Editing an antibody Fv against a Rieske 2Fe-2S domain-containing protein

The surface this antibody covers is a stretch of strand with neighboring loops and short helical segments, where aspartates and glutamates lie among aromatic side chains. It belongs to a Rieske 2Fe-2S domain-containing protein from Pseudomonadota, and the sequence shown may be one domain of it.

Target sequence: MLEKICSVDDVWEGEFVEFSLTDFDVLIVHADDGSFHAFESKCPHQDQTLGDASFEGNILTCPAHLWQFDVLTGKGVNPTGCKLKGFSCVVKDDEVYVDTDVLIEIG

Starting Fv: VH: QVQLVQSGAEVKKPGASVKVSCKAFGYKLNNNTIHWVRQAPGQGLEWVGWIIINNGETNYAQKFQGRVTMTRDTSISTAYMELSRLRSDDTAVYYCARLYQKYKALRIWGQGTMVTVSS VL: DIQMTQSPSSVSASVGDRVTIACRASESISNYLNWYQQRPGKAPQLLIYAADKRPSGVPSRFSGSGSGTDFTLTINSLQPEDFATYYCQQSYSDRFTFGGGTKLEIK

Structure prediction before any mutation:
């Protein structure tokens, strides 16, 4: 089921914002190409929040071991074998919706 | 709705200290830079400094160096500004604001906290 | 620190007028120049960023221009809600500075 997380104006281009859901935290990412993406706020390497990550040029960098992810694809850039847990994310009427029951397959 | 909500007005005597809080609502205050800006009655805006929430790094305007301390508590999504050795010309509204990092603009402002310093 | 000079310090105008506010930096700040609107008794609000970019929700009658040291805010066809104080601010330096403000009053 799609849930409204925020408005498009809550996350400007080149930013991400972490939101608390009932069971976990989600990142809403507004990429440099204008697209919106949703990921679980958890580094796949270990139990580290991504809320403290750095974000530049569509690259999300986890602070623990500096693992890097391309937010357009959800795939690791360094190392290449890792991936984020992504969710279906849609924008409708200037609102950002996420369905946490619908995982995005990442390669 | 993403917003910053500040603590209430304060009345202080010269020589005292004040600590103003700035709490994020609607999101978690992490990966942010919070700026503090003040405005004396009838005057313009004056930049006080910033704090990087992730690591606690700060940068203060020279006139406040040694008197201002900015801190944060990420567990409650709150930033703080403490100003010590208050004097009457510190009477002002103090604002917190969140930086839009990509273009370095202050996008989201708190409502302001009036601090009055009088004998 | 980089000094910001605004002119005029005040201007009186009528609804429907076009108003121009100038801002000059003491050294080149590229396009790192922001404009804020402050209505009486309210917090400032971001009006223009990066010299000429307009946030979502800001009416198209507001426009910014300039680069280097000389910048202009233009308000086309003034509305009653535009009577406020306007501040420029440079973000080129790690230490932000504001212009002295321009008060726009109803004639």
């Amino acid at each position: 089921m799609l849930e409204k997380i925020c408005s498009v104006d809550d996350v400007w281009e080149g930013e991400f914002v972490e939101f608390s859901l009932t069971d976990f935290d989600v990142l809403i990412v507004h990429a440099d190409d204008g697209s919106f993406h949703a990921f679980e706020s958890k580094c796949p390497h270990q139990d580290q929040t991504l809320g403290d990550a750095s974000f530049e040029g569509n690259i999300l960098t986890c602070p623990a071991h500096l693992w890097q992810f391309d937010v357009l694809t959800g795939k690791g850039v360094n190392p290449t074998g890792c991936k984020l847990k992504g969710f279906s994310c849609v924008v409708k009427d200037d609102e950002v919706y996420v369905d946490t029951d619908v995982l995005i397959e990442i390669g | 709705q993403v917003q910053l909500v500040q603590s209430g007005a304060e009345v202080k005597k010269p020589g005292a200290s004040v600590k103003v809080s700035c709490k994020a609502f609607g999101y978690k205050l992490n990966n942010n830079t919070i700026h503090w800006v003040r405005q004396a009655p009838g005057q313009g805006l004056e930049w006080v400094g910033w704090i990087i929430i992730n690591n606690g790094e700060t940068n203060y305007a020279q006139k406040f160096q040694g008197r201002v301390t900015m801190t944060r508590d990420t567990s409650i999504s709150t930033a703080y500004m403490e100003l010590s050795r208050l004097r009457s010309d510190d009477t002002a509204v103090y604002y917190c604001a969140r930086l839009y990092q990509k273009y370095k603009a202050l996008r989201i402002w708190g409502q302001g906290t009036m601090v009055t310093v009088s004998s | 620190d980089i000094q910001m000079t605004q002119s005029p310090s005040s201007v009186s105008a009528s609804v429907g007028d076009r108003v121009t506010i100038a801002c000059r930096a003491s050294e080149s700040i590229s396009n790192y120049l922001n404009w804020y609107q402050q209505r009486p008794g309210k917090a400032p609000q971001l009006l223009i960023y990066a010299a000429d970019k307009r946030p979502s929700g800001v009416p198209s009658r507001f426009s910014g221009s300039g680069s280097g040291t000389d910048f202009t805010l233009t308000i086309n066809s003034l509305q009653p809600e535009d009577f406020a104080t306007y501040y420029c601010q440079q973000s080129y330096s790690d230490r932000f500075t504001f212009g002295g403000g321009t008060k726009l009053e109803i004639k």

Nothing here was measured in a laboratory: the structures and all changes in binding are computed. Numbering runs sequentially along each chain and follows no antibody scheme. Binder residues are marked VH or VL, and unmarked residues are the target's. Each candidate is made from, and compared with, the template, meaning the best design so far.

Candidate 1. What does VH K28→L/VH Y100→D, in CDR-H1 and CDR-H3, do to the starting design?

Result: Computed binding goes down sharply. In the template, VH K28 pairs its backbone with E18 and forms salt bridges with E18 and D25. VH Y100 lies against W12 and E15 and hydrogen-bonds to the backbone of E13. The edited Fv cannot be placed reliably on the target. Removing a positive charge and adding a negative one probably both suit this acidic surface poorly, but their effects cannot be separated.

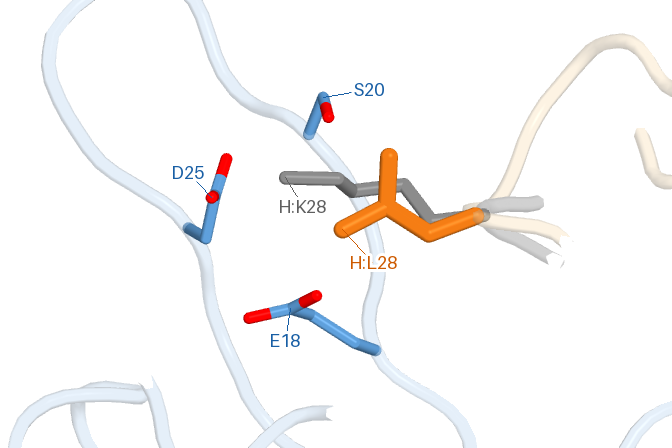
VH K28→L beside target E18, S20 and D25, with the old side chain gray, the new one orange and target residues blue. Only one of the repeated predictions is pictured each time, with dashes for its possible hydrogen bonds; only those that persist from model to model count as bonds in the text.

Candidate 2. What happens with VH Y100→G alone?

Result: Computed binding goes down. Glycine only grazes W12 and E15, and the hydrogen bond to E13 is gone. VH Q101 and VH A105 pick up contacts with E15 and W12, respectively, while VH N54 loses its bond to D52, VH R107 its bond to D9, and VL P55 its contact with W12. The rearrangement apparently cannot make up for the missing ring.

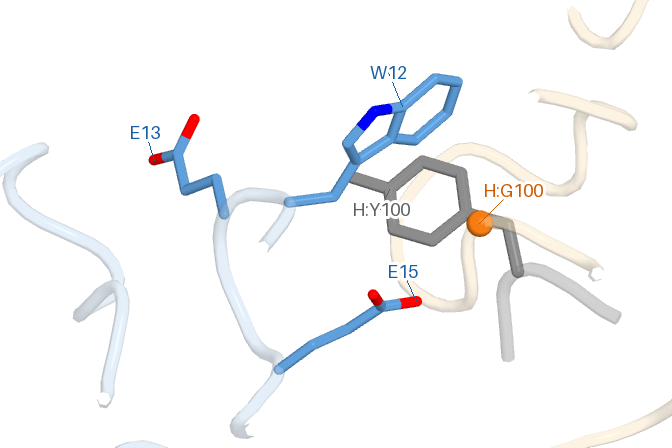
VH Y100→G with target W12, E13 and E15.

Candidate 3. How does a positive charge fare at the same position, with VH Y100→K?

Result: There is a large drop in computed binding. Lysine might seem a natural partner for E13 and E15, yet the model finds no dependable binding arrangement. The position probably depends on tyrosine's shape and hydrogen bonding, which charge does not replace.

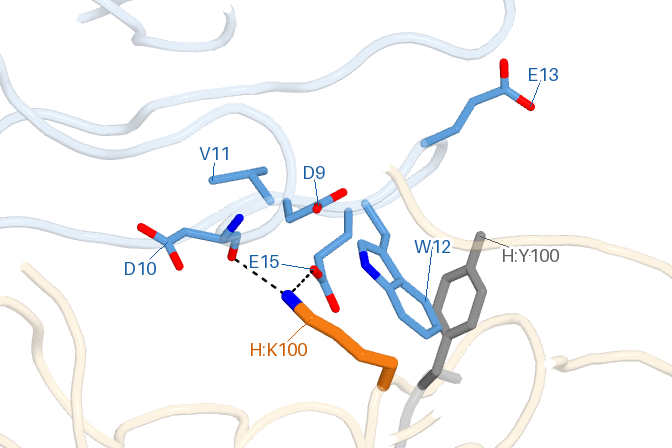
VH Y100→K with target D9, D10, V11, W12, E13 and E15.

Candidate 4. What comes of VH Y27→W/VL S56→N, in CDR-H1 and CDR-L2?

Result: Computed binding goes up, and both edits enter the template. VH W27 rests on V17 and F19, as the tyrosine did, and VL N56 only brushes D9, as the serine did. A larger ring may cover those hydrophobic strand residues more fully, but the contacts are unchanged and neither edit is tested alone.

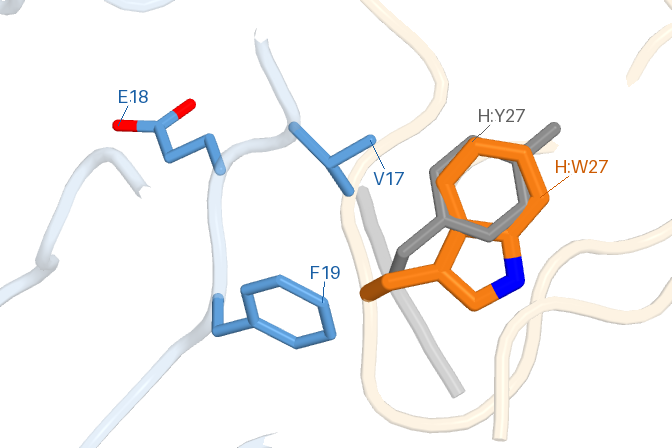
VH Y27→W with target V17, E18 and F19.

Candidate 5. Which way does VH R107→L, in CDR-H3, move the prediction?

Result: The edit sends computed binding down, so the template stays. Both arginine and leucine sit against W12 here, so the contacts do not explain the difference. Losing a positive charge near the acidic D9 is one possible cause.

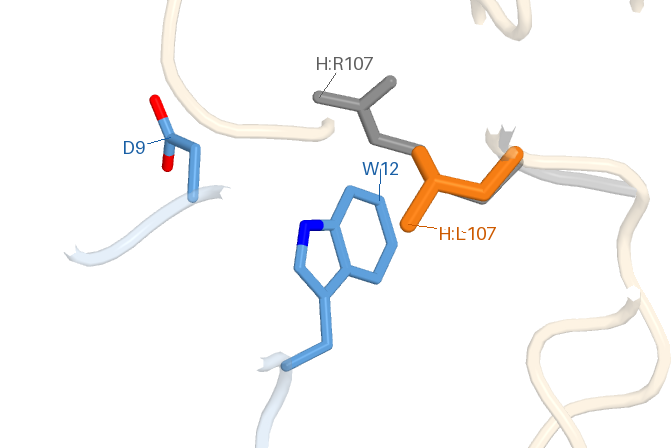
VH R107→L with target D9 and W12.

Candidate 6. What if CDR-H1 and CDR-H3 each receive a lysine, through VH G26→K/VH Y100→K?

Result: Computed binding falls steeply. VH G26 lightly touches F19 and S20 in the template, and VH Y100 lies on W12 and E15, but no trustworthy complex emerges after the edits. VH Y100→K caused a similar fall by itself, so this says little about VH position 26.

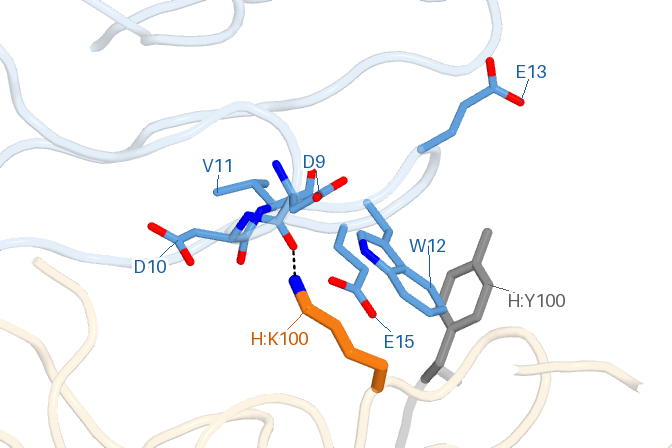
VH Y100→K near target residues D9 through E13, and E15.

Candidate 7. What is the effect of VH R98→S/VL N56→H, in CDR-H3 and CDR-L2?

Result: Computed binding goes down. VH R98 forms a salt bridge with E15, whereas the short serine keeps no lasting contact with the target. VL H56 remains at the fringe of D9 and now skims D94, and VH W27 loses F19. The broken salt bridge is a plausible cause, though it is not isolated.

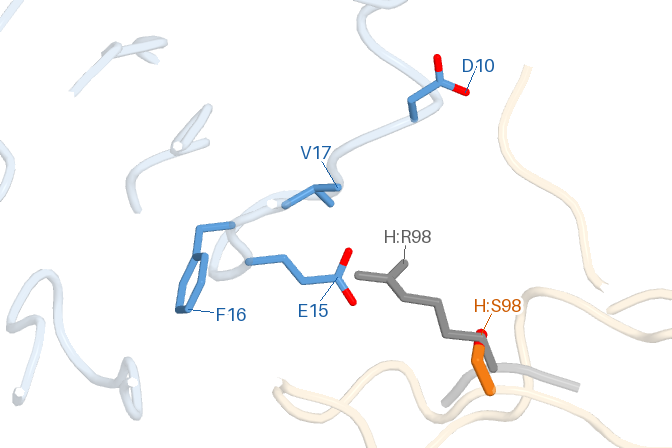
VH R98→S with target D10, E15, F16 and V17.

Candidate 8. How does the design respond to VH Y100→I/VL Y49→D, which edits CDR-H3 and the VL framework?

Result: Computed binding goes far down. Both tyrosines lie against W12 in the template, and without them the Fv has no reliable placement. Isoleucine is hydrophobic but lacks a flat ring and a hydroxyl, while aspartate brings negative charge toward an acidic target. Either could contribute.

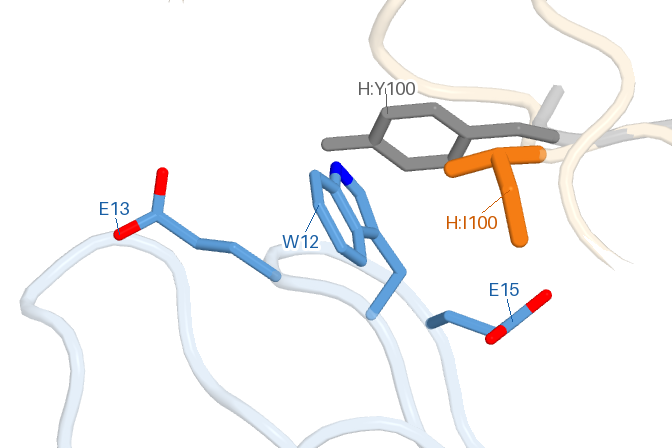
VH Y100→I with target W12, E13 and E15.

Candidate 9. What follows from VH N31→D/VL N56→P, in CDR-H1 and CDR-L2?

Result: This pair lowers computed binding. VH D31 keeps the backbone pairing with G51 and touches D52 and A53, but loses asparagine's hydrogen bond to the A53 backbone. Aspartate lacks the amide donor and may also be repelled by D52. VL P56 settles against D9 and W12, while VL Y49 loses W12 and VH W27 loses F19, so the cost cannot be assigned to one edit.

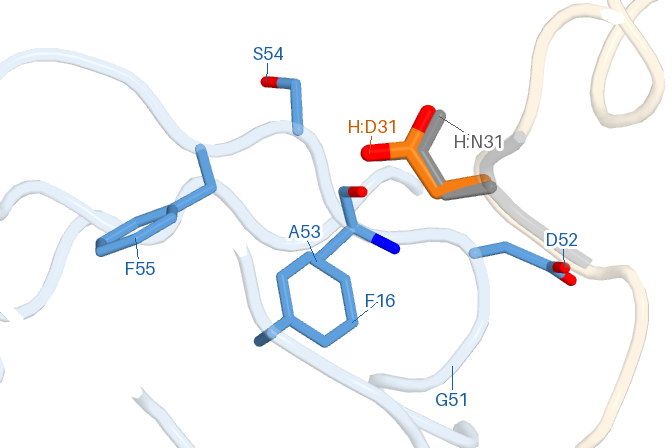
VH N31→D with target F16, G51, D52, A53, S54 and F55.

Candidate 10. What do asparagines do in CDR-H3, as VH Y100→N/VH K102→N?

Result: Computed binding drops a long way, and the template is kept. The edits remove the ring beside W12 and the charge with which VH K102 bridges to E13 and D32. The new complex is too uncertain to read contacts from, and both losses may matter.

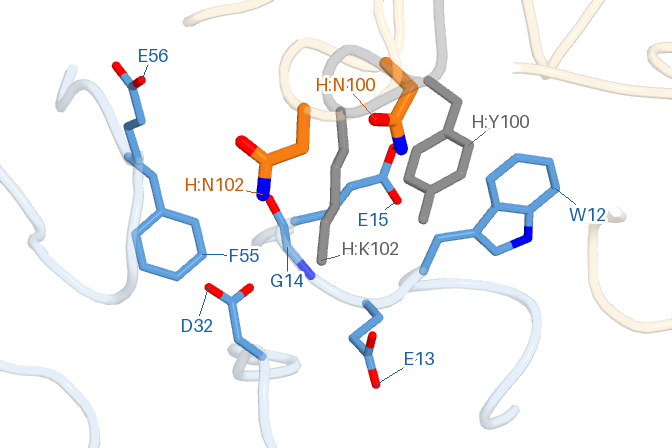
VH Y100→N/VH K102→N with target residues including W12, E13, E15 and D32.

Candidate 11. Where does VH N54→Y, in CDR-H2, take the design?

Result: Computed binding goes up, and VH Y54 joins the template. The asparagine had only a glancing contact with D52, whereas tyrosine lies against both D52 and the loop residue P63. VH N31 also gains a hydrogen bond to the D52 backbone. Aromatic rings often stack well on proline, and the longer reach probably lets this one do so.

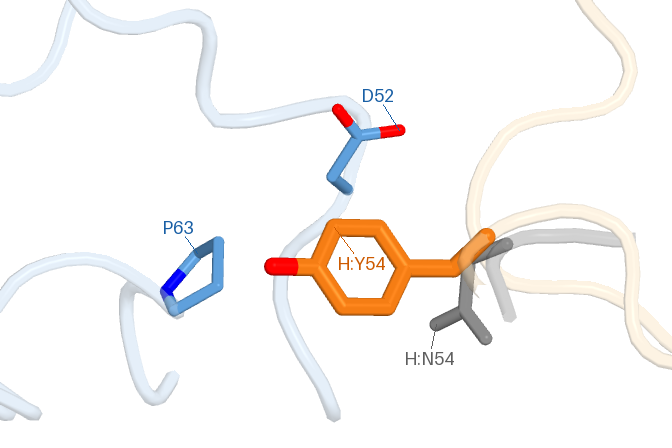
VH N54→Y with target D52 and P63.

Candidate 12. What about VH Y54→I/VH R107→G, in CDR-H2 and CDR-H3?

Result: Computed binding moves down. VH I54 keeps D52 but no longer reaches P63. In this template VH R107 hydrogen-bonds to the backbones of D9 and D10, leans on W12 and forms a salt bridge with E15, while glycine retains only a faint touch on W12. VL N56 gains a hold on D9, but VH N31 loses its bond to D52 and VH K102 its bridge to E13. Both edits remove contacts, so they may share the cost.

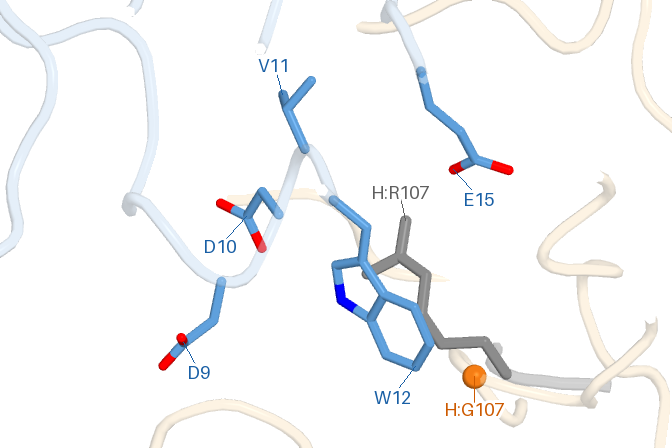
VH R107→G with target D9, D10, V11, W12 and E15.

Candidate 13. How does VH I52→K/VL N56→R, in CDR-H2 and CDR-L2, turn out?

Result: Computed binding rises, and both edits are carried forward. Where VL N56 scarcely reached D9, VL R56 forms salt bridges with D9 and D94. VH position 52 has no stable target contact before or after. Arginine's length and charge are the likelier explanation, although the lysine could add longer-range attraction and neither edit is tested alone.

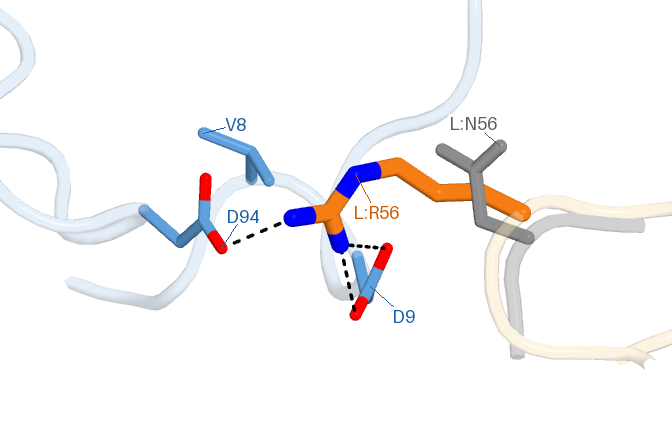
VL N56→R with target V8, D9 and D94.

Candidate 14. What happens with VH K28→N/VH K102→N, in CDR-H1 and CDR-H3?

Result: Computed binding goes down by a wide margin. VH N28 keeps the backbone pairing with E18 and hydrogen-bonds to E18 and S20, but the salt bridges to E18 and D25 disappear. VH N102 merely skims E13 and G14, giving up the bridges to E13 and D32. VH V2 also loses V17, and VH R98 its bond to the F16 backbone. Neutral hydrogen bonds appear to be a poor exchange for these charge pairs.

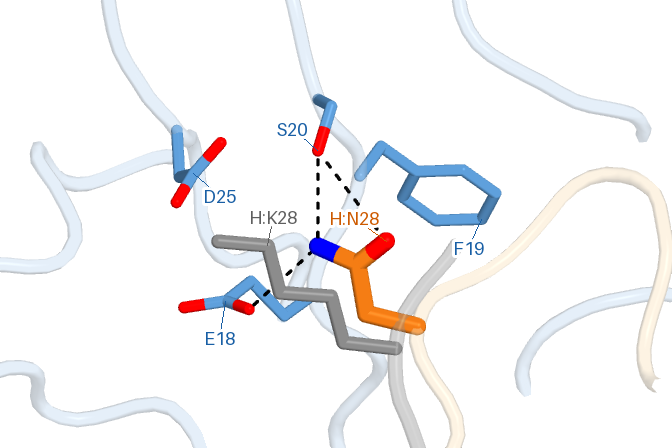
VH K28→N with target E18, F19, S20 and D25.

Candidate 15. How does VH K28→Q/VH R107→M, in the same loops, compare with the template?

Result: It takes computed binding far down. VH Q28 preserves the backbone pairing with E18 and bonds to S20, without salt bridges. VH M107 stays against W12 but loses arginine's polar links to D9, D10 and E15. VH Q101 gains a bond to E15, while VH V2 leaves V17 and F19, and VH R98 loses its bond to F16. Long side chains without the charge seem insufficient, at least in combination.

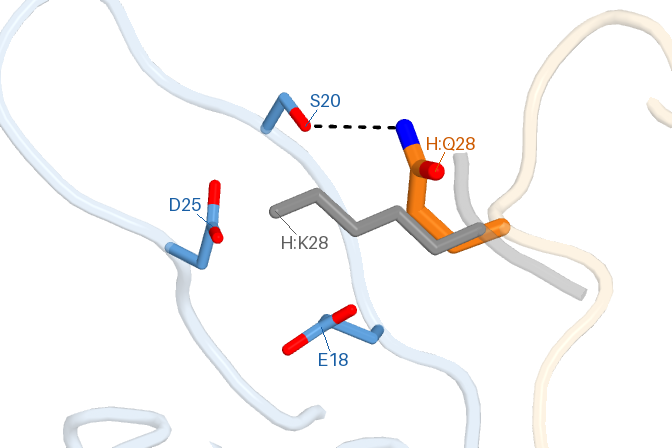
VH K28→Q with target E18, S20 and D25.

Candidate 16. What does VH R107→G/VL S91→G, in CDR-H3 and CDR-L3, change?

Result: Computed binding goes down, and neither edit is kept. VH G107 gives up the links to D9, D10 and E15 and hardly meets W12. VL position 91 has no persistent target contact in either form. VH N30 and VH Q101 gain contacts, but VH N31 loses its pairing with G51, VH K102 its bridge to E13, and VL Y49 its contact with W12. Losing the arginine is the likelier cause, in line with candidate 5.

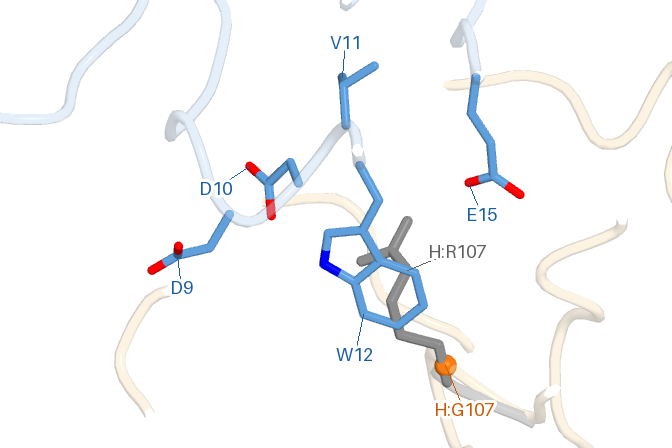
VH R107→G near target residues D9 through W12, and E15.

The best design overall is candidate 13, which carries VH Y27→W/VH I52→K/VH N54→Y/VL S56→R relative to the start. Its computed binding is far above that of the starting Fv, and its interface is predicted with moderate confidence.

Final Fv: VH: QVQLVQSGAEVKKPGASVKVSCKAFGWKLNNNTIHWVRQAPGQGLEWVGWIKIYNGETNYAQKFQGRVTMTRDTSISTAYMELSRLRSDDTAVYYCARLYQKYKALRIWGQGTMVTVSS VL: DIQMTQSPSSVSASVGDRVTIACRASESISNYLNWYQQRPGKAPQLLIYAADKRPRGVPSRFSGSGSGTDFTLTINSLQPEDFATYYCQQSYSDRFTFGGGTKLEIK

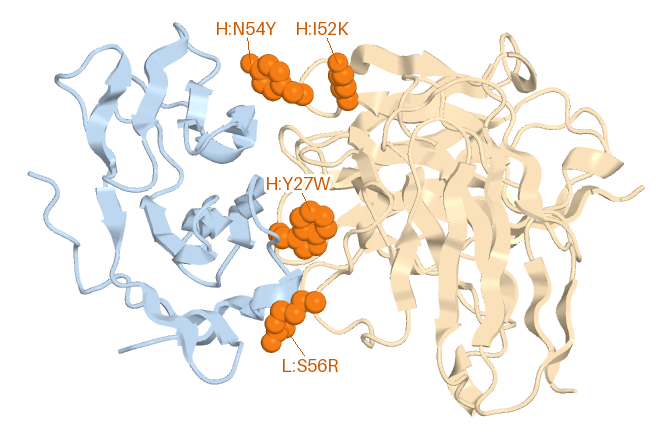
The whole final complex, with the target pale blue, the binder pale orange and the side chains that differ from the start as orange spheres.

The predictions favor a binder that meets this target's acidic residues with long, positive side chains: VH K28 at E18 and D25, VH R98 and VH R107 at E15, VH K102 at E13 and D32, and VL R56 at D9 and D94. Among these, only VH R107 is tested by a single edit, so the others rest on paired edits and modelled contacts.

They also favor aromatic rings where the target offers a nonpolar surface: VH Y100 and VL Y49 at W12, VH W27 over V17 and F19, and VH Y54 against D52 and P63. A neutral amide at VH position 31 appears to suit the backbone around D52 and A53.

The edits to avoid, on these predictions, are those that add acidic residues to the interface, neutralize its salt bridges or cut contacting side chains back to glycine. Positive charge is not favored everywhere, however. At VH position 100, every candidate that replaces the tyrosine lowers computed binding, even when the replacement is lysine.